# Editing a nanobody against a DUF1398 protein

The target is a DUF1398 domain-containing protein from Sordariales, possibly just one domain of it.

Target sequence: MQPTTSAAIRAIWEKVHSPKGFPFPSTVAALVELGVTRYRADYTANTVTAYLDATGETDVAPLTVKHEGTAGKQWSLSGLRAAIQAAQAGVGNYHDFSTAAVEAGVAEYTCFIAGKKVVYFGVLGESHTEWFPGAKKD

Starting nanobody, numbered sequentially rather than by an antibody scheme: QVQLVESGGGLVQPGGSLRLSCVASGFTISGYVMNWFRQAPGKEREFVAGVFDGDDDGYYADSVKGRFTVSRDDAKNTVYLQMNSLKPEDTGVYYCKRFDFLTFESLWGQGTQVTVSS

Structure prediction before any mutation:
Amino acid sequence: MQPTTSAAIRAIWEKVHSPKGFPFPSTVAALVELGVTRYRADYTANTVTAYLDATGETDVAPLTVKHEGTAGKQWSLSGLRAAIQAAQAGVGNYHDFSTAAVEAGVAEYTCFIAGKKVVYFGVLGESHTEWFPGAKKD
Amino acid sequence: QVQLVESGGGLVQPGGSLRLSCVASGFTISGYVMNWFRQAPGKEREFVAGVFDGDDDGYYADSVKGRFTVSRDDAKNTVYLQMNSLKPEDTGVYYCKRFDFLTFESLWGQGTQVTVSS
Repeated sequence: MQPTTSAAIRAIWEKVHSPKGFPFPSTVAALVELGVTRYRADYTANTVTAYLDATGETDVAPLTVKHEGTAGKQWSLSGLRAAIQAAQAGVGNYHDFSTAAVEAGVAEYTCFIAGKKVVYFGVLGESHTEWFPGAKKD
Repeated sequence: QVQLVESGGGLVQPGGSLRLSCVASGFTISGYVMNWFRQAPGKEREFVAGVFDGDDDGYYADSVKGRFTVSRDDAKNTVYLQMNSLKPEDTGVYYCKRFDFLTFESLWGQGTQVTVSS
């Protein structure tokens, strides 16, 4: 991957993870311009991975908001939905969202930009799909 | 018809300022990410700045951070690019773009020429 592309992706993560945040439509727009097709947050490894599936390239960056993992946390779909609703309403920042998601048993999630959905996973393979606002499931 | 029309380009000395406007017609800019791109002769178009809504500070290419400010006035259906401390390397055709984050389709304007020269 070009060093300037990797740096540009990581600058997006800094804005997303900052206390002020970064609007999701702007995040999608910026990542699409860089060729990113999906990205994965892993709260166990504390990494965010960008995938450029057209070229097979990846960028693995540290999450700037770190967690101690999900040990002792149980999957709670209601807790995860509450965290998602709060984030969509603009309540809190990424630290608040990620903390609530880990408390709800989320070990990782992948945003499928072209697929217009986010899939959250727990450590036992529990899952929840959240579609982009306004996206058609069909 | 659906279109974007840029204006405000021109010839300016290094260190000068220009304000570009992009007027949308045939649709409202609400709900879209609005971008500025530029293209120097013999180079590919490059991202300059983007903004999603009126509360958004915008986001910028590193080469223009601190010098350029993107803004939008949804009531006037217009996007602006305030360009300060202009350098010769800012020379190029500046394009307004609408990005639909649900379809990934882009609508481009025709561009306005900016020339920074002493």

All structures and binding changes here are computational predictions, not measurements.

## 1. Asp56Asn and Tyr59Thr

With Asp56Asn and Tyr59Thr, both in CDR2, predicted binding is much weaker than for the starting nanobody, which remains the reference (the best design so far). Asp56 rests against the target's Pro23, while asparagine finds no lasting partner. Tyr59 spans the target's Phe22, Ser26 and Ala30, but threonine reaches only Phe22. The shorter side chain plausibly leaves this patch underfilled, though either edit could contribute.

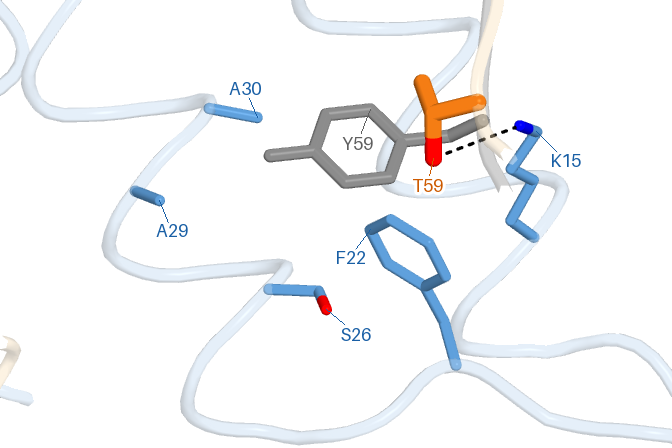
Tyr59Thr near Phe22, Ser26 and Ala30, with the old side chain gray, the new one orange and target residues blue. The close-ups each come from a single predicted structure, whose polar contacts are dashed; the text follows the consensus of the predictions, so the two can differ.

## 2. Tyr59Thr and Phe99Gly

Pairing Tyr59Thr with Phe99Gly in CDR3 greatly reduces predicted binding. In the reference, Phe99 lies against Val28, Ala29 and Val32, a nonpolar stretch of a target helix. Glycine has no side chain to cover it, and the ring at binder position 59 is gone too. The variant cannot be placed reliably on the target, and neither edit is kept.

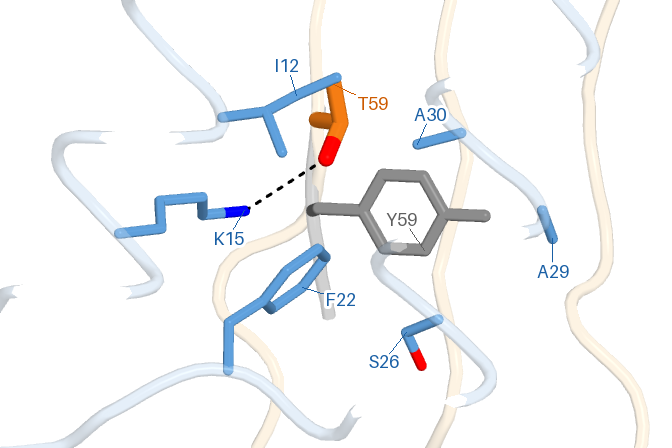
Tyr59Thr beside the target's Phe22, Ser26 and Ala30.

## 3. Val33Ile and Leu102Lys

Val33Ile in CDR1 and Leu102Lys in CDR3 make predicted binding far weaker, so the reference stands. Val33 touches the target's Pro25 and Ala29, whereas the larger isoleucine meets Ser26 and Ala29. Leu102 contacts the target's Gly134 and hydrogen-bonds through its backbone to Lys116. The new lysine only grazes Lys116, perhaps because the positive charges repel. Nearby, the binder's Phe52 also loses the target's Pro25.

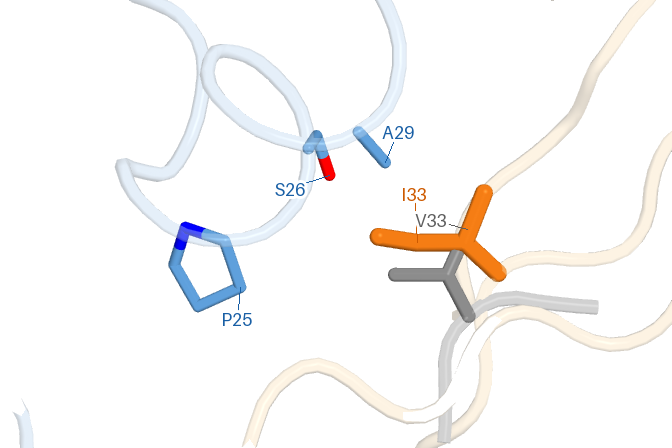
Val33Ile among the target's Pro25, Ser26 and Ala29.

## 4. Asp53Gly and Phe99Leu

The next variant carries Asp53Gly in CDR2 and Phe99Leu, and its predicted binding is sharply reduced. No dependable complex emerges, and the edits are dropped. Leucine is hydrophobic but may not replace the flat ring against the target's Val28, Ala29 and Val32. Asp53 has no consistent target contact to lose, although glycine could loosen its loop.

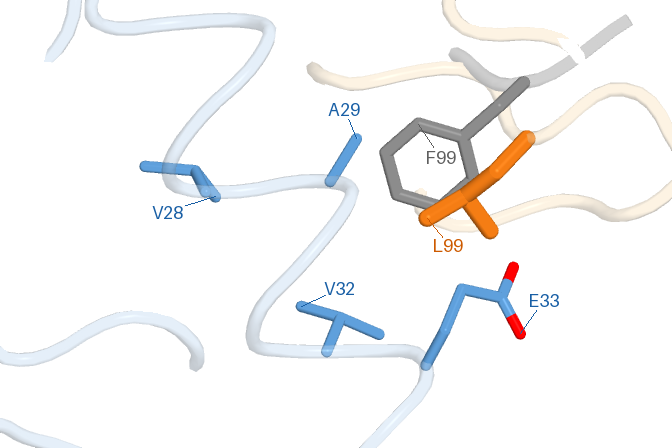
Phe99Leu opposite the target's Val28, Ala29 and Val32.

## 5. Tyr59Trp and Phe101Tyr

With Tyr59Trp and the CDR3 edit Phe101Tyr, predicted binding is stronger, and this variant becomes the reference. Tryptophan keeps the tyrosine's contacts with the target's Phe22, Ser26 and Ala30 and adds Ala29. Tyr101 stays against the target's Phe24, Pro25 and Val28 but gives up Phe132, which the binder's Leu102 now touches along with Pro133.

Broader coverage of the helix by tryptophan is an appealing explanation, but the edits arrive together and their shares are unknown.

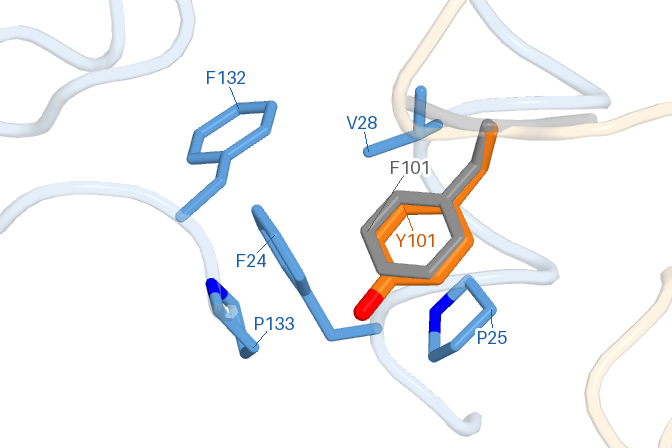
Phe101Tyr with the target's Phe24, Pro25, Val28 and Phe132.

## 6. Leu102Thr and Phe104Trp

Leu102Thr and Phe104Trp, both in CDR3, improve predicted binding by a large margin and are carried into a new reference. Threonine gives up the leucine's contacts with the target's Phe132 and Pro133, and the backbone hydrogen bond to Lys116. Where Phe104 touches the target's Ile113 and Ala114, tryptophan reaches Val28, Ile113, Lys116 and Phe132. Its wide ring seems suited to bridging these mostly nonpolar surfaces, as even lysine has a hydrocarbon stem.

The nanobody also settles differently. Its Asn35 meets the target's Glu33, its Phe47 meets Thr5, and its Asp57 loses a salt bridge to Lys20. Trp59 now lies between target helices, reaching Ala8, Ile12 and Leu34. The gain belongs to the pair of edits and may partly reflect this new seating.

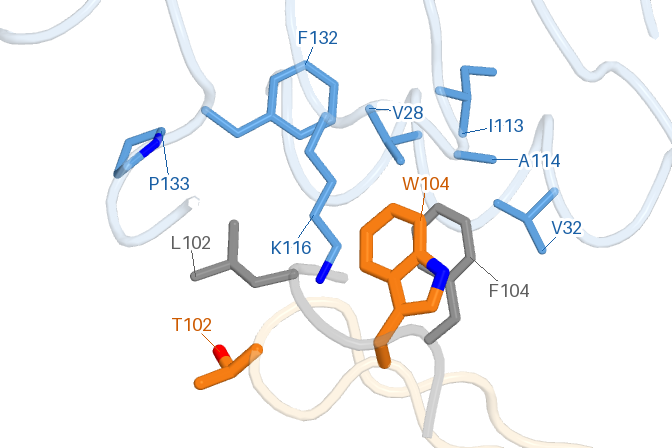
Phe104Trp and Leu102Thr near the target's Val28, Ile113, Lys116 and Phe132.

## 7. Asn35Arg and Asp57Trp

Introducing Asn35Arg in CDR1 and Asp57Trp in CDR2 leaves predicted binding much weaker, and the reference holds. Asn35 sits against the target's Glu33, while Asp57 makes a backbone hydrogen bond to the target's Lys15. Arginine might seem a natural partner for glutamate, but both replacements are bulky and could crowd the interface. With no trustworthy placement for the variant, that remains a guess.

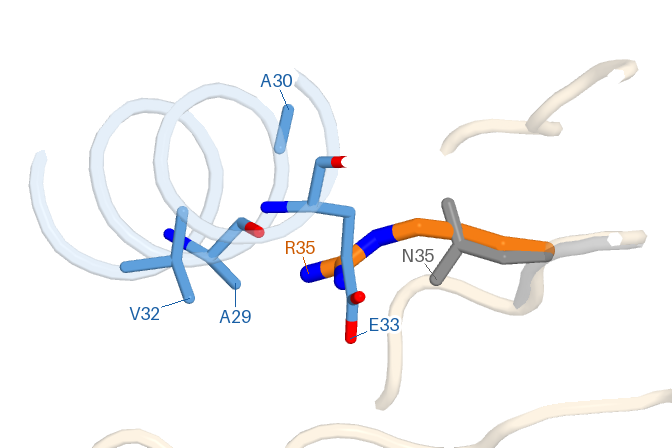
Asn35Arg, overlaid on the reference pose, near the target's Ala29, Val32 and Glu33.

## 8. Phe99Met and Tyr101Trp

After Phe99Met and Tyr101Trp, predicted binding is heavily reduced, so both are set aside. Phe99 covers the target's Ala29 and Val32, but methionine retains only Ala29. Trp101 keeps the target's Pro25 and Phe132 and adds Phe24 and Pro133, while losing Val28. The nanobody moves, breaking the contacts of its Asn35 and Phe47 with the target's Glu33 and Thr5. Losing both target valines may matter more than the added contacts.

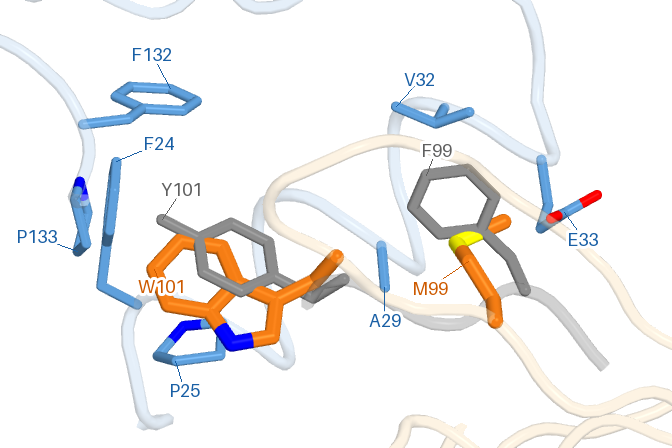
Tyr101Trp and Phe99Met with the target's Pro25, Ala29, Val32 and Phe132.

## 9. Trp59Leu and Tyr101Met

Trp59Leu with Tyr101Met gives far weaker predicted binding and is not adopted. In the reference, Trp59 nestles among the target's Ala8, Ile12, Lys15, Phe22, Ala30 and Leu34, and Tyr101 covers Pro25, Val28 and Phe132. The variant's position is too uncertain to read new contacts. Both replacements are nonpolar, which suggests that at least one site also needs the size or shape of a ring.

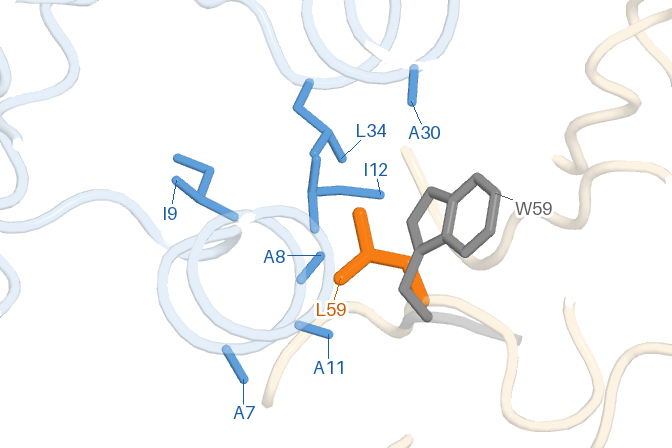
Trp59Leu, superimposed on the reference pose, near the target's Ala8, Ile12, Ala30 and Leu34.

## 10. Asn35Lys and Phe99Trp

Asn35Lys and Phe99Trp together reduce predicted binding substantially, leaving the reference in place. Lysine turns the asparagine's contact with the target's Glu33 into a salt bridge and hydrogen-bonds to the backbone of Ala29. Tryptophan adds the target's Val28 to Ala29 and Val32.

These local gains do not explain the result. The nanobody is displaced, however, and its Phe47 loses the target's Thr5 and Leu34, so the larger side chains may fit only at a cost elsewhere.

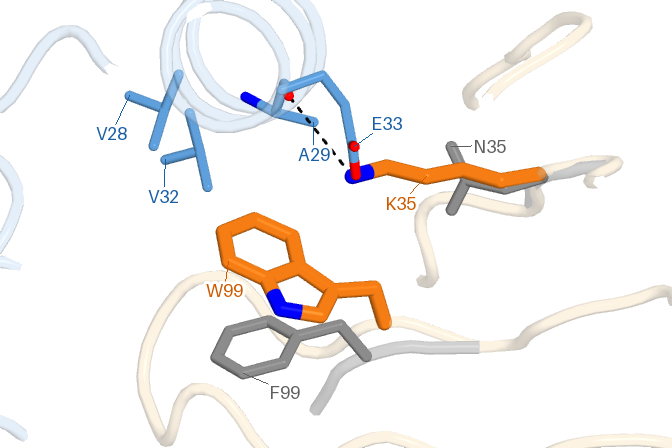
Phe99Trp and Asn35Lys by the target's Val28, Ala29, Val32 and Glu33, with the old binder laid onto the new pose.

## 11. Phe52Tyr and Tyr101Asp

When Phe52Tyr in CDR2 accompanies Tyr101Asp, predicted binding is much weaker, and neither edit is retained. Tyr52 preserves the phenylalanine's contacts with the target's Phe22, Pro23 and Ser26 and adds a hydrogen bond to Ser26. Asp101 keeps only the target's Pro25, losing Val28 and Phe132. A short, charged side chain on this hydrophobic patch is the likelier problem, though it is not tested alone.

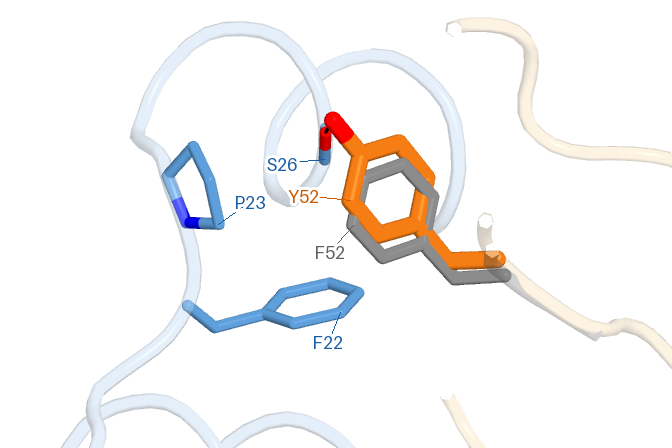
Phe52Tyr next to the target's Phe22, Pro23 and Ser26.

## 12. Phe52Met and Tyr101Phe

With Phe52Met and Tyr101Phe, predicted binding is essentially unchanged, and the reference stays. Methionine holds the target's Phe22 and Ser26 but lets go of Pro23. Phe101 keeps the tyrosine's contacts with the target's Pro25, Val28 and Phe132 and adds Phe24. Neither the ring at binder position 52 nor the hydroxyl at 101 appears essential, although a loss and a gain could be cancelling.

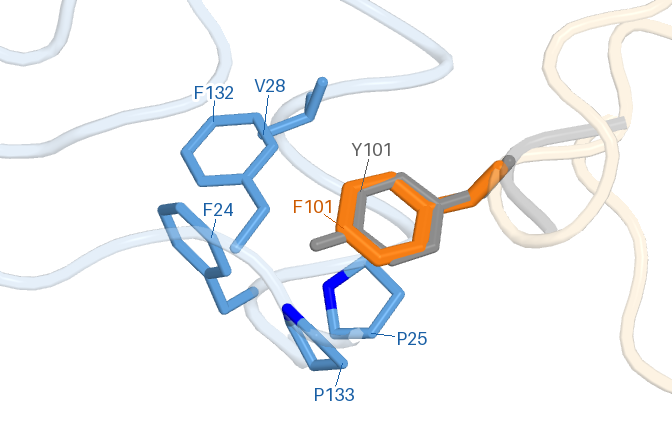
Tyr101Phe against the target's Phe24, Pro25, Val28 and Phe132.

## 13. Phe52Leu and Phe99Asp

Combining Phe52Leu with Phe99Asp makes predicted binding considerably weaker. The variant has no convincing docked arrangement and is discarded. Aspartate replaces a ring on the target's Ala29 and Val32 with a negative charge close to Glu33, which probably suits neither the nonpolar surface nor its acidic neighbor. Leucine's effect at the target's Phe22, Pro23 and Ser26 cannot be separated out.

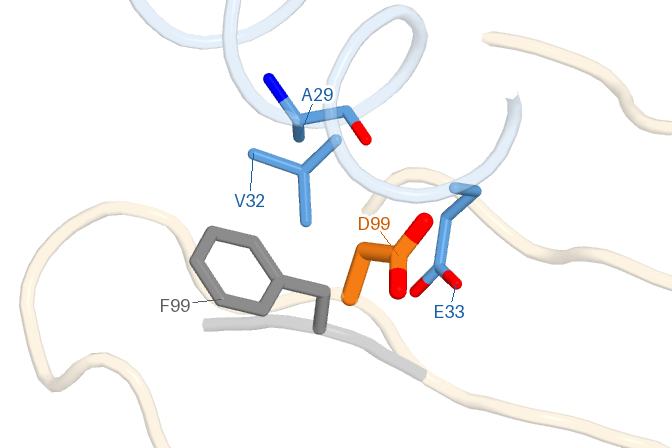
Phe99Asp, set onto the reference pose, facing the target's Ala29, Val32 and Glu33.

## 14. Lys97Arg and Tyr101His

For Lys97Arg and Tyr101His, both in CDR3, predicted binding is greatly reduced, so the reference continues. Arginine preserves the salt bridge to the target's Glu33 but not the lysine's close packing against it. Histidine touches the target's Pro23 and Pro25 and loses Val28 and Phe132, perhaps because its ring is smaller and more polar. The nanobody also repositions, taking its Val33 off the target's Ala29.

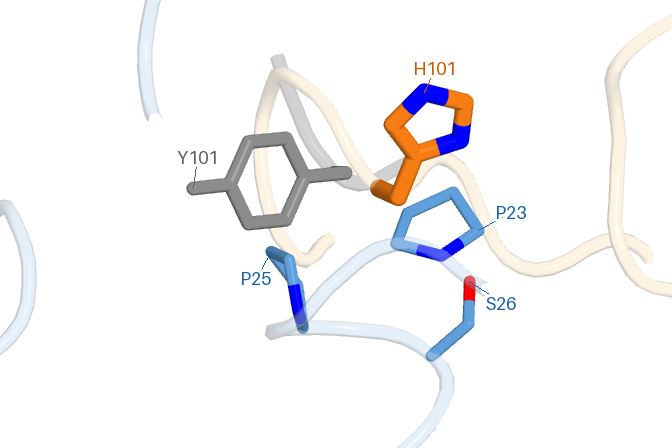
Tyr101His near the target's Pro23, Pro25 and Ser26, with the old binder laid onto the new pose.

## 15. Asn35Arg and Phe99Ser

Asn35Arg returns alongside Phe99Ser, and predicted binding is far weaker. The variant yields no reliable complex and is not kept. Small, polar serine probably leaves the target's Ala29 and Val32 poorly covered, while arginine may be too long for the asparagine's place beside Glu33.

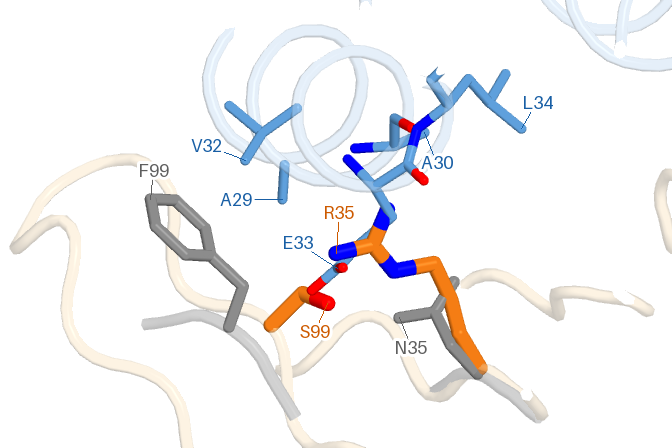
Asn35Arg and Phe99Ser, overlaid on the reference pose, along the target's Ala29, Val32 and Glu33.

## 16. Asp56Gly and Lys97Arg

Asp56Gly plus Lys97Arg also reduces predicted binding steeply, and the reference is retained. Asp56 only brushes the target's Lys15, whereas Lys97 lies against the target's Glu33 and forms a salt bridge with it. Arginine's broader tip may fit poorly, or glycine may make CDR2 too flexible. The variant's placement is too doubtful to tell.

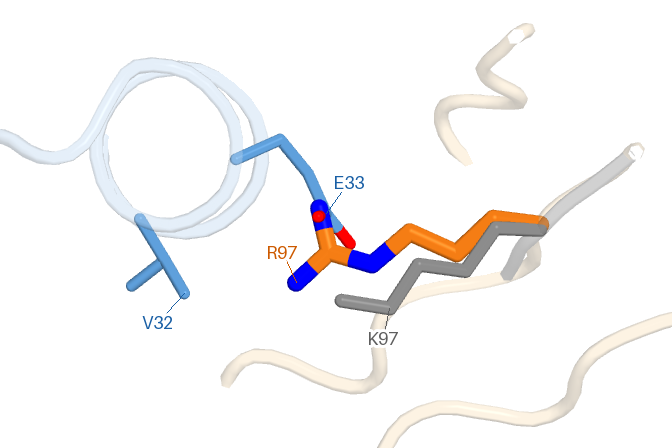
Lys97Arg, superimposed on the reference pose, beside the target's Val32 and Glu33.

## 17. Val33Thr and Tyr101Trp

With Val33Thr and Tyr101Trp, predicted binding is much weaker, and both edits are dropped. Val33 sits against the target's Ser26, Ala29 and Ala30, and threonine swaps one of its methyl groups for a hydroxyl that may lack a partner. Tryptophan may be oversized for the tyrosine's site on the target's Pro25, Val28 and Phe132. No credible pose is available to check either idea.

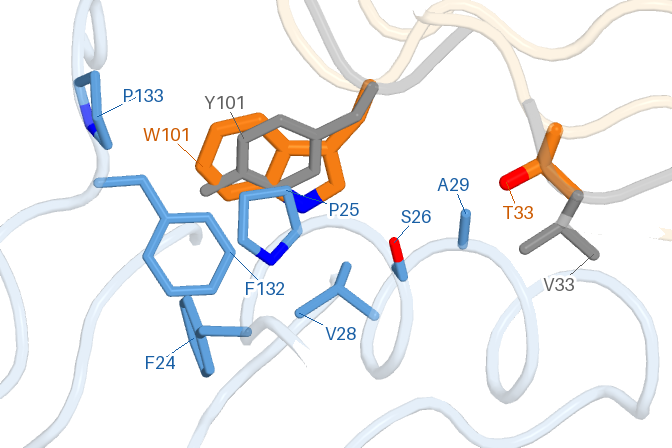
Tyr101Trp and Val33Thr near the target's Pro25, Ser26, Val28, Ala29 and Phe132.

## What this target wants

The best design is variant 6, carrying Tyr59Trp, Phe101Tyr, Leu102Thr and Phe104Trp. Its predicted binding is much stronger than the starting nanobody's, and its interface is modelled with confidence.

Final sequence: QVQLVESGGGLVQPGGSLRLSCVASGFTISGYVMNWFRQAPGKEREFVAGVFDGDDDGWYADSVKGRFTVSRDDAKNTVYLQMNSLKPEDTGVYYCKRFDYTTWESLWGQGTQVTVSS

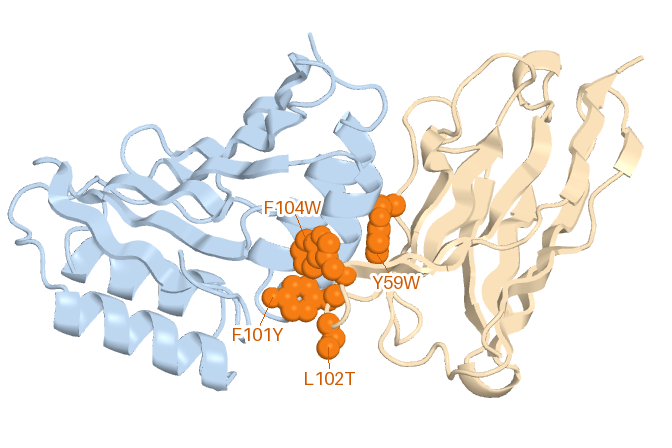
The final complex, with the target pale blue, the binder pale orange and side chains that differ from the start as orange spheres.

The predictions favor aromatic side chains around the target helix running from Phe24 to Leu34. Tryptophan suits binder position 59, between that helix and the target's Ala8 and Ile12, and position 104, where it bridges Val28, Ile113, Lys116 and Phe132. Position 99 favors phenylalanine on the target's Ala29 and Val32, and every variant that replaces it has much weaker predicted binding. Position 101 accepts tyrosine or phenylalanine over the target's Pro25, Val28 and Phe132.

Around these, the predictions favor a compact valine at binder position 33, phenylalanine or perhaps methionine at 52, and Asn35 and Lys97 facing the target's Glu33. Framework residues take part too, with Phe37 against the target's Glu33, Phe47 against Thr5 and Leu34, and Asp62 hydrogen-bonding to Thr4 and Ala7.

Since all edits come in pairs, preferences at single positions are inferences. Still, the predictions argue against shrinking the rings at binder positions 59, 99 and 101, putting charge on the nonpolar patches, or enlarging 35, 97, 99 or 101, even when doing so adds a contact or a salt bridge.